# Substitutions in a nanobody against a Clostridium leucine-rich repeat protein

The target is a leucine-rich repeat domain-containing protein from Clostridium beijerinckii, possibly just one domain of it. The site is a helical stretch near its C-terminus, together with neighboring loops.

Target sequence: MECIKAGEFDILKSTSGIVKFNRKVPWGPGITGIPLVIPGKIGDIEIKSIGNSGFYECEYLTDVTIPDSVTSIGNNAFGRCVSLKSIIIPDSVKSIGHDAFYACDHAVFYVKSEKTKQYLITYGISPSRIILNTK

Starting nanobody: QVQLVESGGGLVQAGGSLRLSCAASGSIDSIIAMGWYRQAPGKQRELVAAINNYGRIYYADSVKGRFTLSRDNAKNTVYLQMNSLKPEDTAVYYCNVLIDDIYWGQGTQVTVSS

Folding the sequences together gives this model.
């Protein structure tokens, strides 16, 4: 068992999933948020999931890249990421939990295939917030 | 293998109705969504309506209130009831299913004359 602390991330070994992001960032009026490229591998663990609430209330994140090792995004995973402007969803994602993007009202979703676009639309993301980049 | 059989297209006067059907067969154990796209001459293919494995239905704004998507789970078949058809609805309509990838039907022509 099973939760490993690896730098800014708490990782649950049983799911190979990020279950908490621990970066402490000053945040408030006038503070510019930060981008994050989530690593596909941390130590010896290939990251296969974003766990429930893994990035919940990370209000300072402006851009998120989800690595193509990730197959599932948990409940509330990016809930209340209120500054999120862009998120890249890889074709490997096959499930997205409830409210994964709750209160991410400004986020634009970048995808690389029509499959992922249709999946996000049926998940509940407005087509106007999805950009398909096949290049 | 995945096979999709579409039917129900044709020629209809503006204001009329058509019902499209699409039956999926083969390696379809894990369907996560089924839907209809359309492509008019000189335009890009666009999503018209889709239903996922939880029953949530999406409709494009251009067809909302006029088109109704339904699914017969026992037959792995989706139906698109197309009412109040307009000339702008003229297109080849393609059924699809999402499993591990997206799989497409051959398309059925819908032509709406003014």
């Amino acid at each position: 068992m099973e939760c490993i602390k690896a730098g800014e991330f708490d990782i649950l070994k049983s799911t190979s999933g990020i279950v908490k992001f621990n970066r402490k960032v000053p945040w408030g009026p006038g503070i510019t948020g930060i981008p994050l490229v989530i690593p596909g591998k941390i130590g010896d663990i290939e990251i296969k999931s974003i766990g429930n609430s893994g990035f919940y209330e990370c209000e300072y994140l402006t851009d998120v890249t989800i690595p193509d090792s990730v197959t599932s995004i948990g409940n509330n995973a990016f809930g209340r990421c209120v500054s999120l402007k862009s998120i890249i969803i890889p074709d490997s994602v096959k499930s997205i939990g409830h409210d994964a993007f709750y209160a991410c009202d400004h986020a634009v979703f970048y995808v690389k295939s029509e499959k992922t676009k249709q999946y996000l639309i049926t998940y509940g993301i407005s087509p106007s917030r999805i950009i398909l980049n096949t290049k | 293998q995945v096979q999709l059989v579409e039917s129900g297209g044709g020629l209809v006067q503006a204001g009329g109705s058509l019902r499209l059907s699409c039956a999926a067969s083969g390696s379809i154990d894990s369907i996560i969504a089924m839907g209809w796209y359309r492509q008019a001459p000189g335009k890009q293919r666009e999503l018209v309506a889709a239903i996922n494995n939880y029953g949530r239905i999406y409709y494009a704004d251009s067809v909302k209130g006029r088109f109704t998507l339904s699914r017969d789970n026992a037959k792995n078949t989706v139906y698109l009831q197309m009412n109040s058809l307009k000339p702008e609805d003229t297109a080849v309509y393609y059924c699809n299913v999402l499993i591990d990838d997206i799989y497409w039907g051959q398309g059925t022509q819908v032509t709406v004359s003014s």

Every structure and binding effect here comes from computational prediction, not measurement. Residues are numbered sequentially along each chain, not by an antibody scheme.

The target's helical surface offers charged E114 and K115, polar Q118 and T122, and the more hydrophobic Y119, I121 and Y123. Its loops add V93, K94, S95, G124 and P127. Initially, the binder's framework Y37 and L47 meet the region around target Q118, CDR3 covers target K115, Q118 and Y119, and CDR2 reaches the helix's far end.

All substitutions are in the binder. Each variant is compared with the parent sequence, the best design up to that point.

## S30N+R56S+I102E

S30 in CDR1 has no lasting contact, R56 in CDR2 lies against target Y123 and G124, and I102 in CDR3 rests on target K115. In the event of S30N+R56S+I102E, affinity for the target will probably decrease sharply.

No reliable pose emerges, and the parent stays. Serine lacks arginine's reach, and glutamate may suit the hydrocarbon stem of target K115 poorly despite the complementary charge.

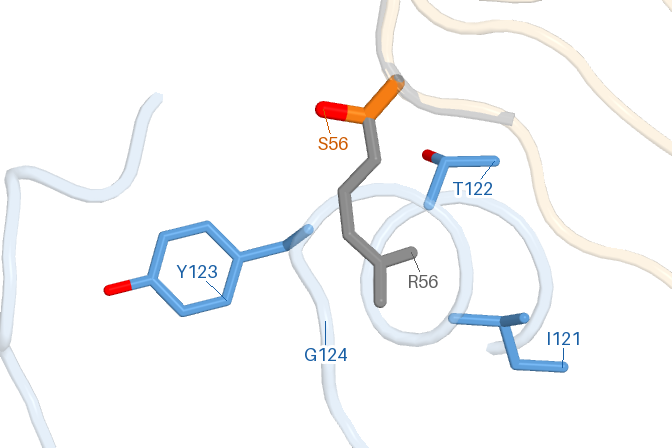
R56S overlaid on the parent's pose near target T122, Y123 and G124, with the old side chain gray, the new one orange and target residues blue. The close-ups each come from a single predicted structure, whose polar contacts are dashed; the discussion ignores those that don't recur across predictions.

## I102L

I102 leans on target K115. Bottom line on I102L: improved predicted binding.

Leucine touches both E114 and K115 of the target, although binder Y37, L47 and L98 lose their packing against target Q118. Branching farther from the backbone may let it cover both charged residues' stems. This variant becomes the parent sequence.

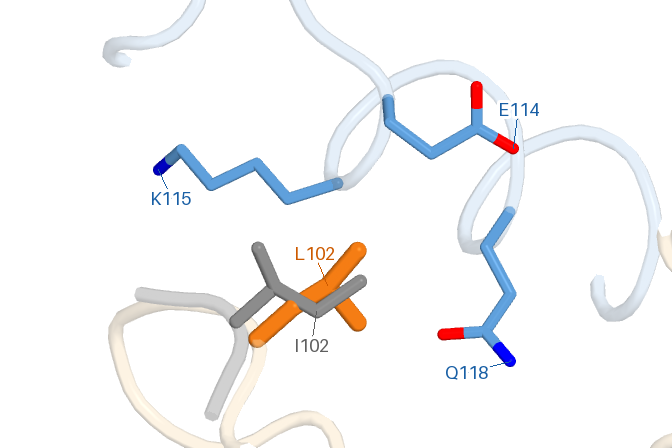
I102L beside target E114, K115 and Q118.

## I32Y

I32 in CDR1 sits against target Y119. The I32Y mutation severely compromises predicted affinity for the target.

Tyrosine keeps that contact, and binder Y37 regains its packing with target Q118, so the contacts do not explain the loss. The parent is retained.

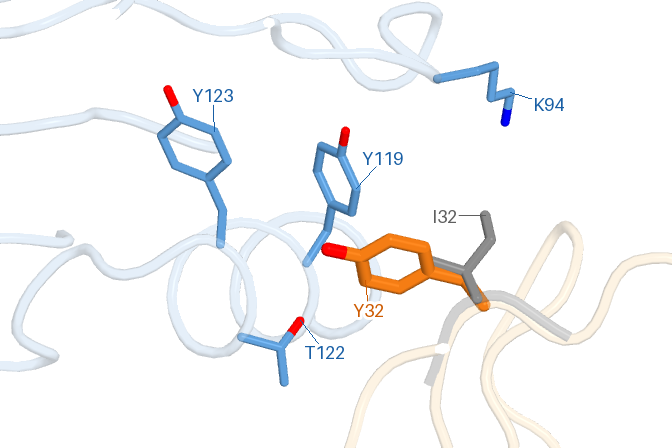
I32Y with target K94, Y119, T122 and Y123.

## N96D+D101L

In CDR3, N96 hydrogen-bonds to target Q118 and D101 lies against target K115. When N96D+D101L is modeled, the complex is strongly destabilized.

The binder has no dependable placement, and the pair is dropped. Aspartate loses asparagine's hydrogen-bond donor, while leucine removes a negative charge beside a lysine; either could matter.

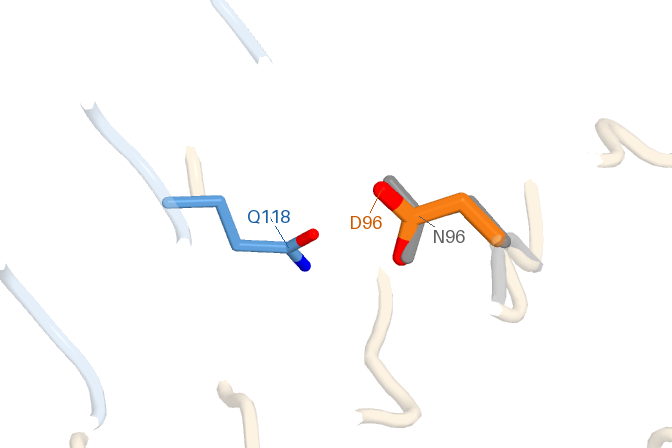
N96D superimposed on the parent's pose beside target Q118.

## I99M

I99 in CDR3 makes no persistent target contact. In this model, I99M appears to leave the binder no better or worse at binding.

Methionine also stays clear of the target, which probably explains the indifference. The parent keeps I99.

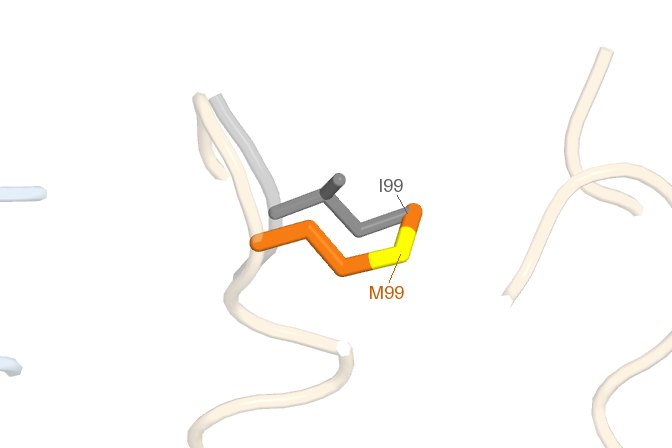
I99M, with no target residue near enough to draw.

## A50I+L102Q

A50 in CDR2 grazes target Q118 and T122, while L102 covers target E114 and K115. With A50I+L102Q, affinity will probably fall steeply.

The prediction settles on no convincing pose, so the parent stands. Isoleucine may crowd the helix, or polar glutamine may replace leucine's packing poorly.

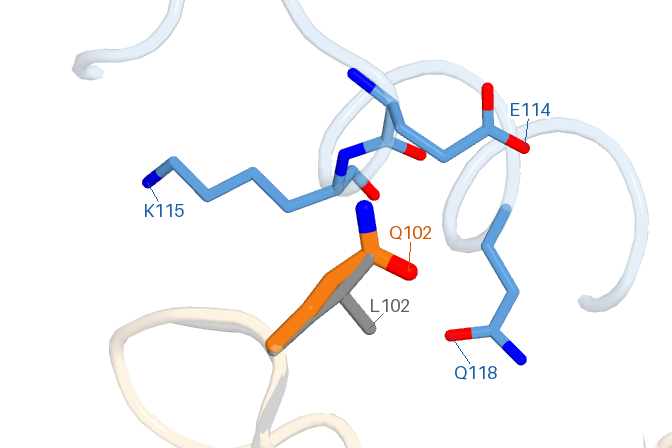
L102Q placed on the parent's pose near target E114, K115 and Q118.

## N52F

N52 in CDR2 nestles against target T122 and hydrogen-bonds to its backbone. The bottom line on N52F is much poorer predicted binding.

No credible complex results, and N52 stays. Phenylalanine cannot supply the hydrogen bond, and its ring is probably too bulky this close to the helix.

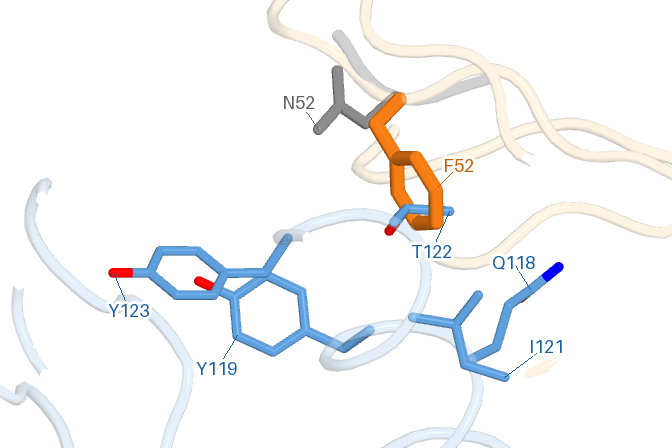
N52F overlaid on the parent's pose among target Q118, Y119, I121, T122 and Y123.

## Y58T+L98K

Y58 in CDR2 spans target I121 and P127, and L98 in CDR3 contacts target K115 and Y119. The Y58T+L98K pair is predicted to compromise affinity badly.

The pose becomes uncertain, and neither substitution is kept. Threonine offers less hydrophobic surface, and lysine would bring positive charge next to target K115, though their effects cannot be separated.

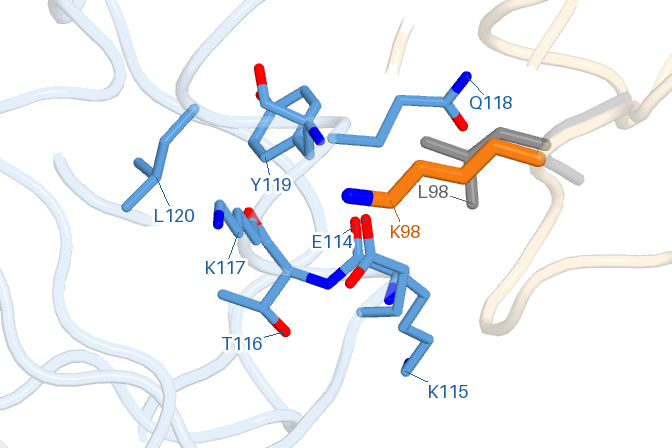
L98K superimposed on the parent's pose along target residues E114 to L120.

## G35K+R56Y+D100E

G35 in CDR1 brushes target Q118, R56 meets target G124, and the backbone of CDR3's D100 hydrogen-bonds to target K115. When G35K+R56Y+D100E is modeled, the complex is greatly destabilized.

With no trustworthy pose, the parent remains. A lysine may not fit where glycine approaches the helix, but the other substitutions could also contribute.

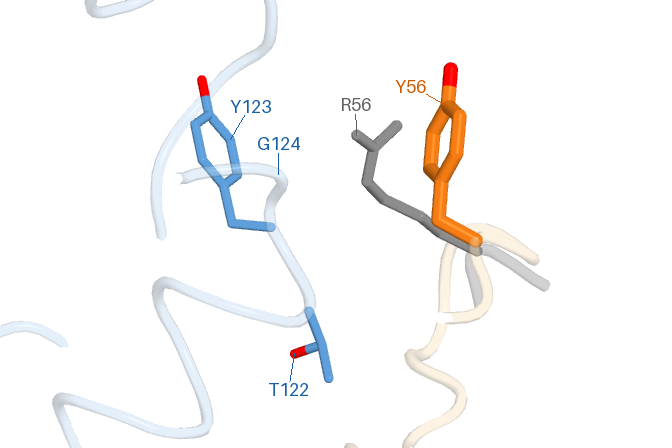
R56Y placed on the parent's pose near target T122, Y123 and G124.

## I28T+D29S+I32Y

In CDR1, I28 and D29 have no steady partners, while I32 touches target Y119. In this model, I28T+D29S+I32Y appears to leave the binder better at binding.

Y32 lies against target Y119, and binder L98 recovers contact with target Q118. T28 and S29 remain off the interface. Because I32Y alone fares badly on the same parent, one or both probably help indirectly, perhaps by letting CDR1 accommodate the ring. All three enter the parent sequence.

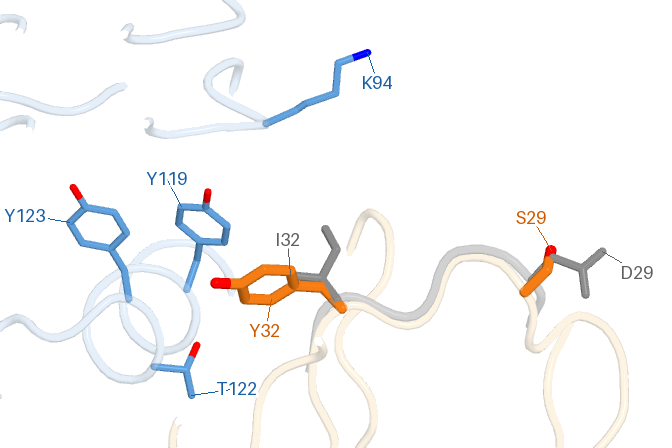
I32Y and D29S, shown with target K94, Y119, T122 and Y123.

## L98I+L102I

L98 contacts target K115, Q118 and Y119, and L102 contacts target E114 and K115. In the event of L98I+L102I, affinity will probably drop substantially.

I102 preserves its partners, but I98 no longer reaches target Y119. This suggests that shape matters at 98 as well as hydrophobicity, although L98I is not isolated. The parent is unchanged.

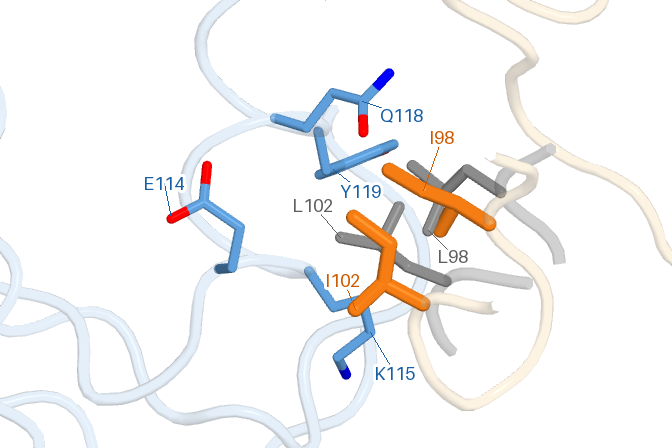
L98I and L102I facing target E114, K115, Q118 and Y119.

## I99M+L102I

I99 has no stable contact, and L102 rests on target E114 and K115. Bottom line on I99M+L102I: stronger predicted binding.

The M99 backbone hydrogen-bonds to target K115, and I102 touches only that lysine. Binder Y32 gains target K94, while target Q118 gains a hydrogen bond from binder Y37 and packing from L47. In CDR2, N52 loses its bond to the target T122 backbone, and R56 and Y58 release target G124 and P127, respectively.

Earlier, I99M alone was neutral and leucine beat isoleucine at 102, so the gain probably depends on the combination or the altered CDR1. This variant becomes the parent sequence.

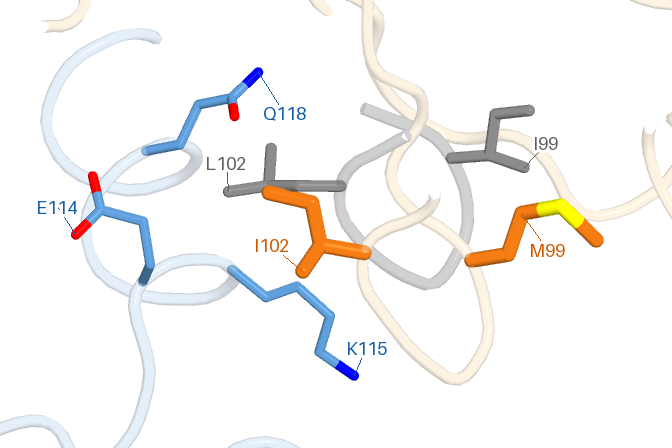
L102I and I99M, shown with target E114, K115 and Q118.

## I51P+Y54S

In CDR2, I51 skims target T122 and Y54 hydrogen-bonds to target S95. The I51P+Y54S pair heavily compromises computed affinity.

No pose is well supported, and the pair is discarded. Proline may distort the strand entering CDR2, and serine is probably too short to reach target S95.

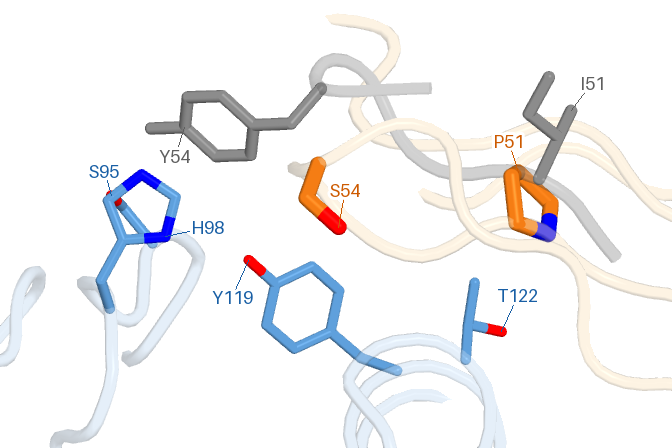
Y54S and I51P overlaid on the parent's pose near target S95, H98, Y119 and T122.

## Y32S+R56L+D100E

Y32 bridges target K94 and Y119. R56 lies on target Y123 and hydrogen-bonds to its backbone, and the D100 backbone bonds to target K115. When Y32S+R56L+D100E is modeled, the complex is markedly destabilized.

S32 touches and hydrogen-bonds to target Y119 but loses K94. L56 only grazes target T122 and Y123, and E100 only grazes target K94 and K115. Binder Y54 and M99 also lose their hydrogen bonds. Some CDR2 contacts return, including N52's bond to target T122, but apparently cannot compensate. The parent stays.

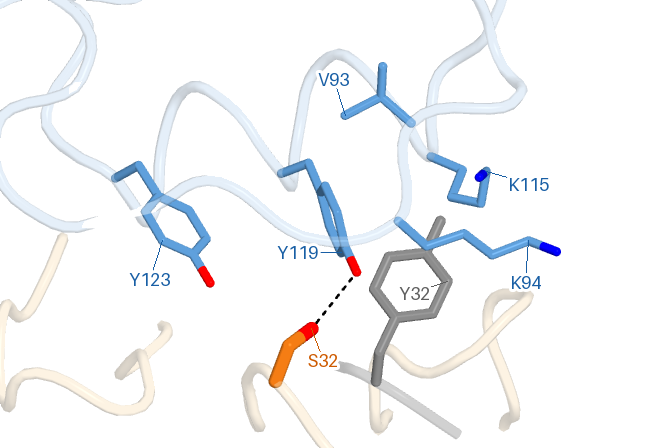
Y32S among target V93, K94, K115, Y119 and Y123.

## Y32K+Y54F

Y32 touches target K94 and Y119, and Y54 bonds to target S95. In this model, Y32K+Y54F appears to leave the binder far worse at binding.

K32 hydrogen-bonds to the target K94 backbone but abandons Y119, and F54, lacking a hydroxyl, has no steady partner. Binder N52, R56 and Y58 recover earlier contacts, while Y37, L47 and A50 lose interactions with target Q118. These losses probably outweigh the gains, and the parent is kept.

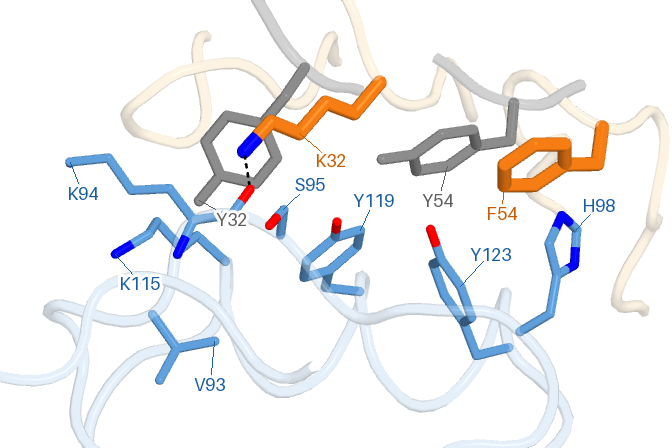
Y32K and Y54F with target K94, S95, Y119 and their neighbors.

## A50S+N96Y+I102K

A50 sits against target Q118 and T122, N96 bonds to target Q118, and I102 contacts target K115. With A50S+N96Y+I102K, affinity will probably decrease greatly.

The model finds no reliable arrangement, and none is carried forward. Tyrosine may overfill the space beside target Q118, and the new lysine may repel target K115.

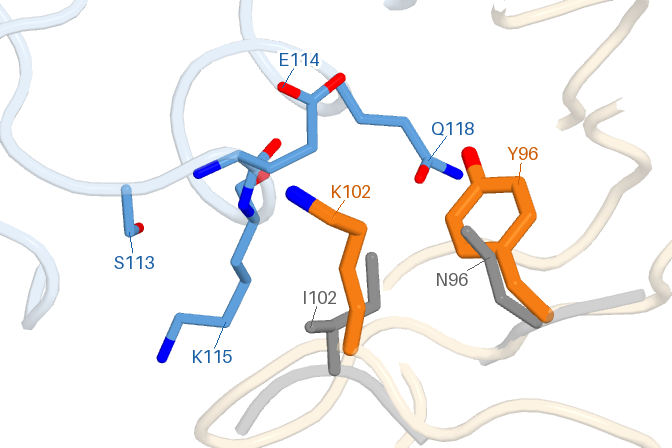
I102K and N96Y superimposed on the parent's pose near target S113, E114, K115 and Q118.

## The final design

The best design carries I28T+D29S+I32Y+I99M, with position 102 back at isoleucine. It is predicted to bind far better than the starting nanobody, with moderate confidence in its interface.

Final sequence: QVQLVESGGGLVQAGGSLRLSCAASGSTSSIYAMGWYRQAPGKQRELVAAINNYGRIYYADSVKGRFTLSRDNAKNTVYLQMNSLKPEDTAVYYCNVLMDDIYWGQGTQVTVSS

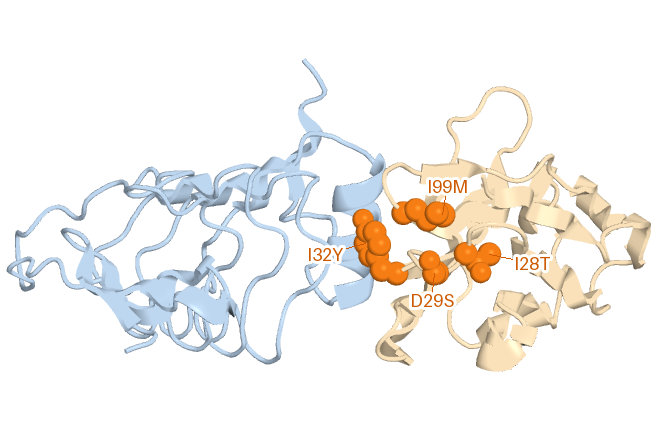
The final complex, with the target pale blue, the binder pale orange and side chains that differ from the start as orange spheres.

## What the target wants from a binder

The predictions favor surrounding target Q118 with hydrogen bonds from binder Y37 and N96, and packing from L47, a small A50 and L98. Y37 also bonds to target E114. Target K115 suits hydrophobic side chains, leucine at binder 98 and isoleucine or leucine at 102 depending on context, plus backbone hydrogen bonds from 99 and 100.

Around the helix's far end and the loops, the models favor a compact, polar N52 at target T122, the hydroxyl of Y54 at target S95, a long R56 at target Y123 and aromatic Y58 at target I121. Binder Y32 spans target K94 and Y119, but is favored only in the company of T28 and S29.

The clearest thing to avoid is a bulky ring at binder 52. Larger residues at 35, 50 or 96, proline at 51, and charged or polar residues at 98 or 102 also look unfavorable, though that evidence comes only from combined substitutions.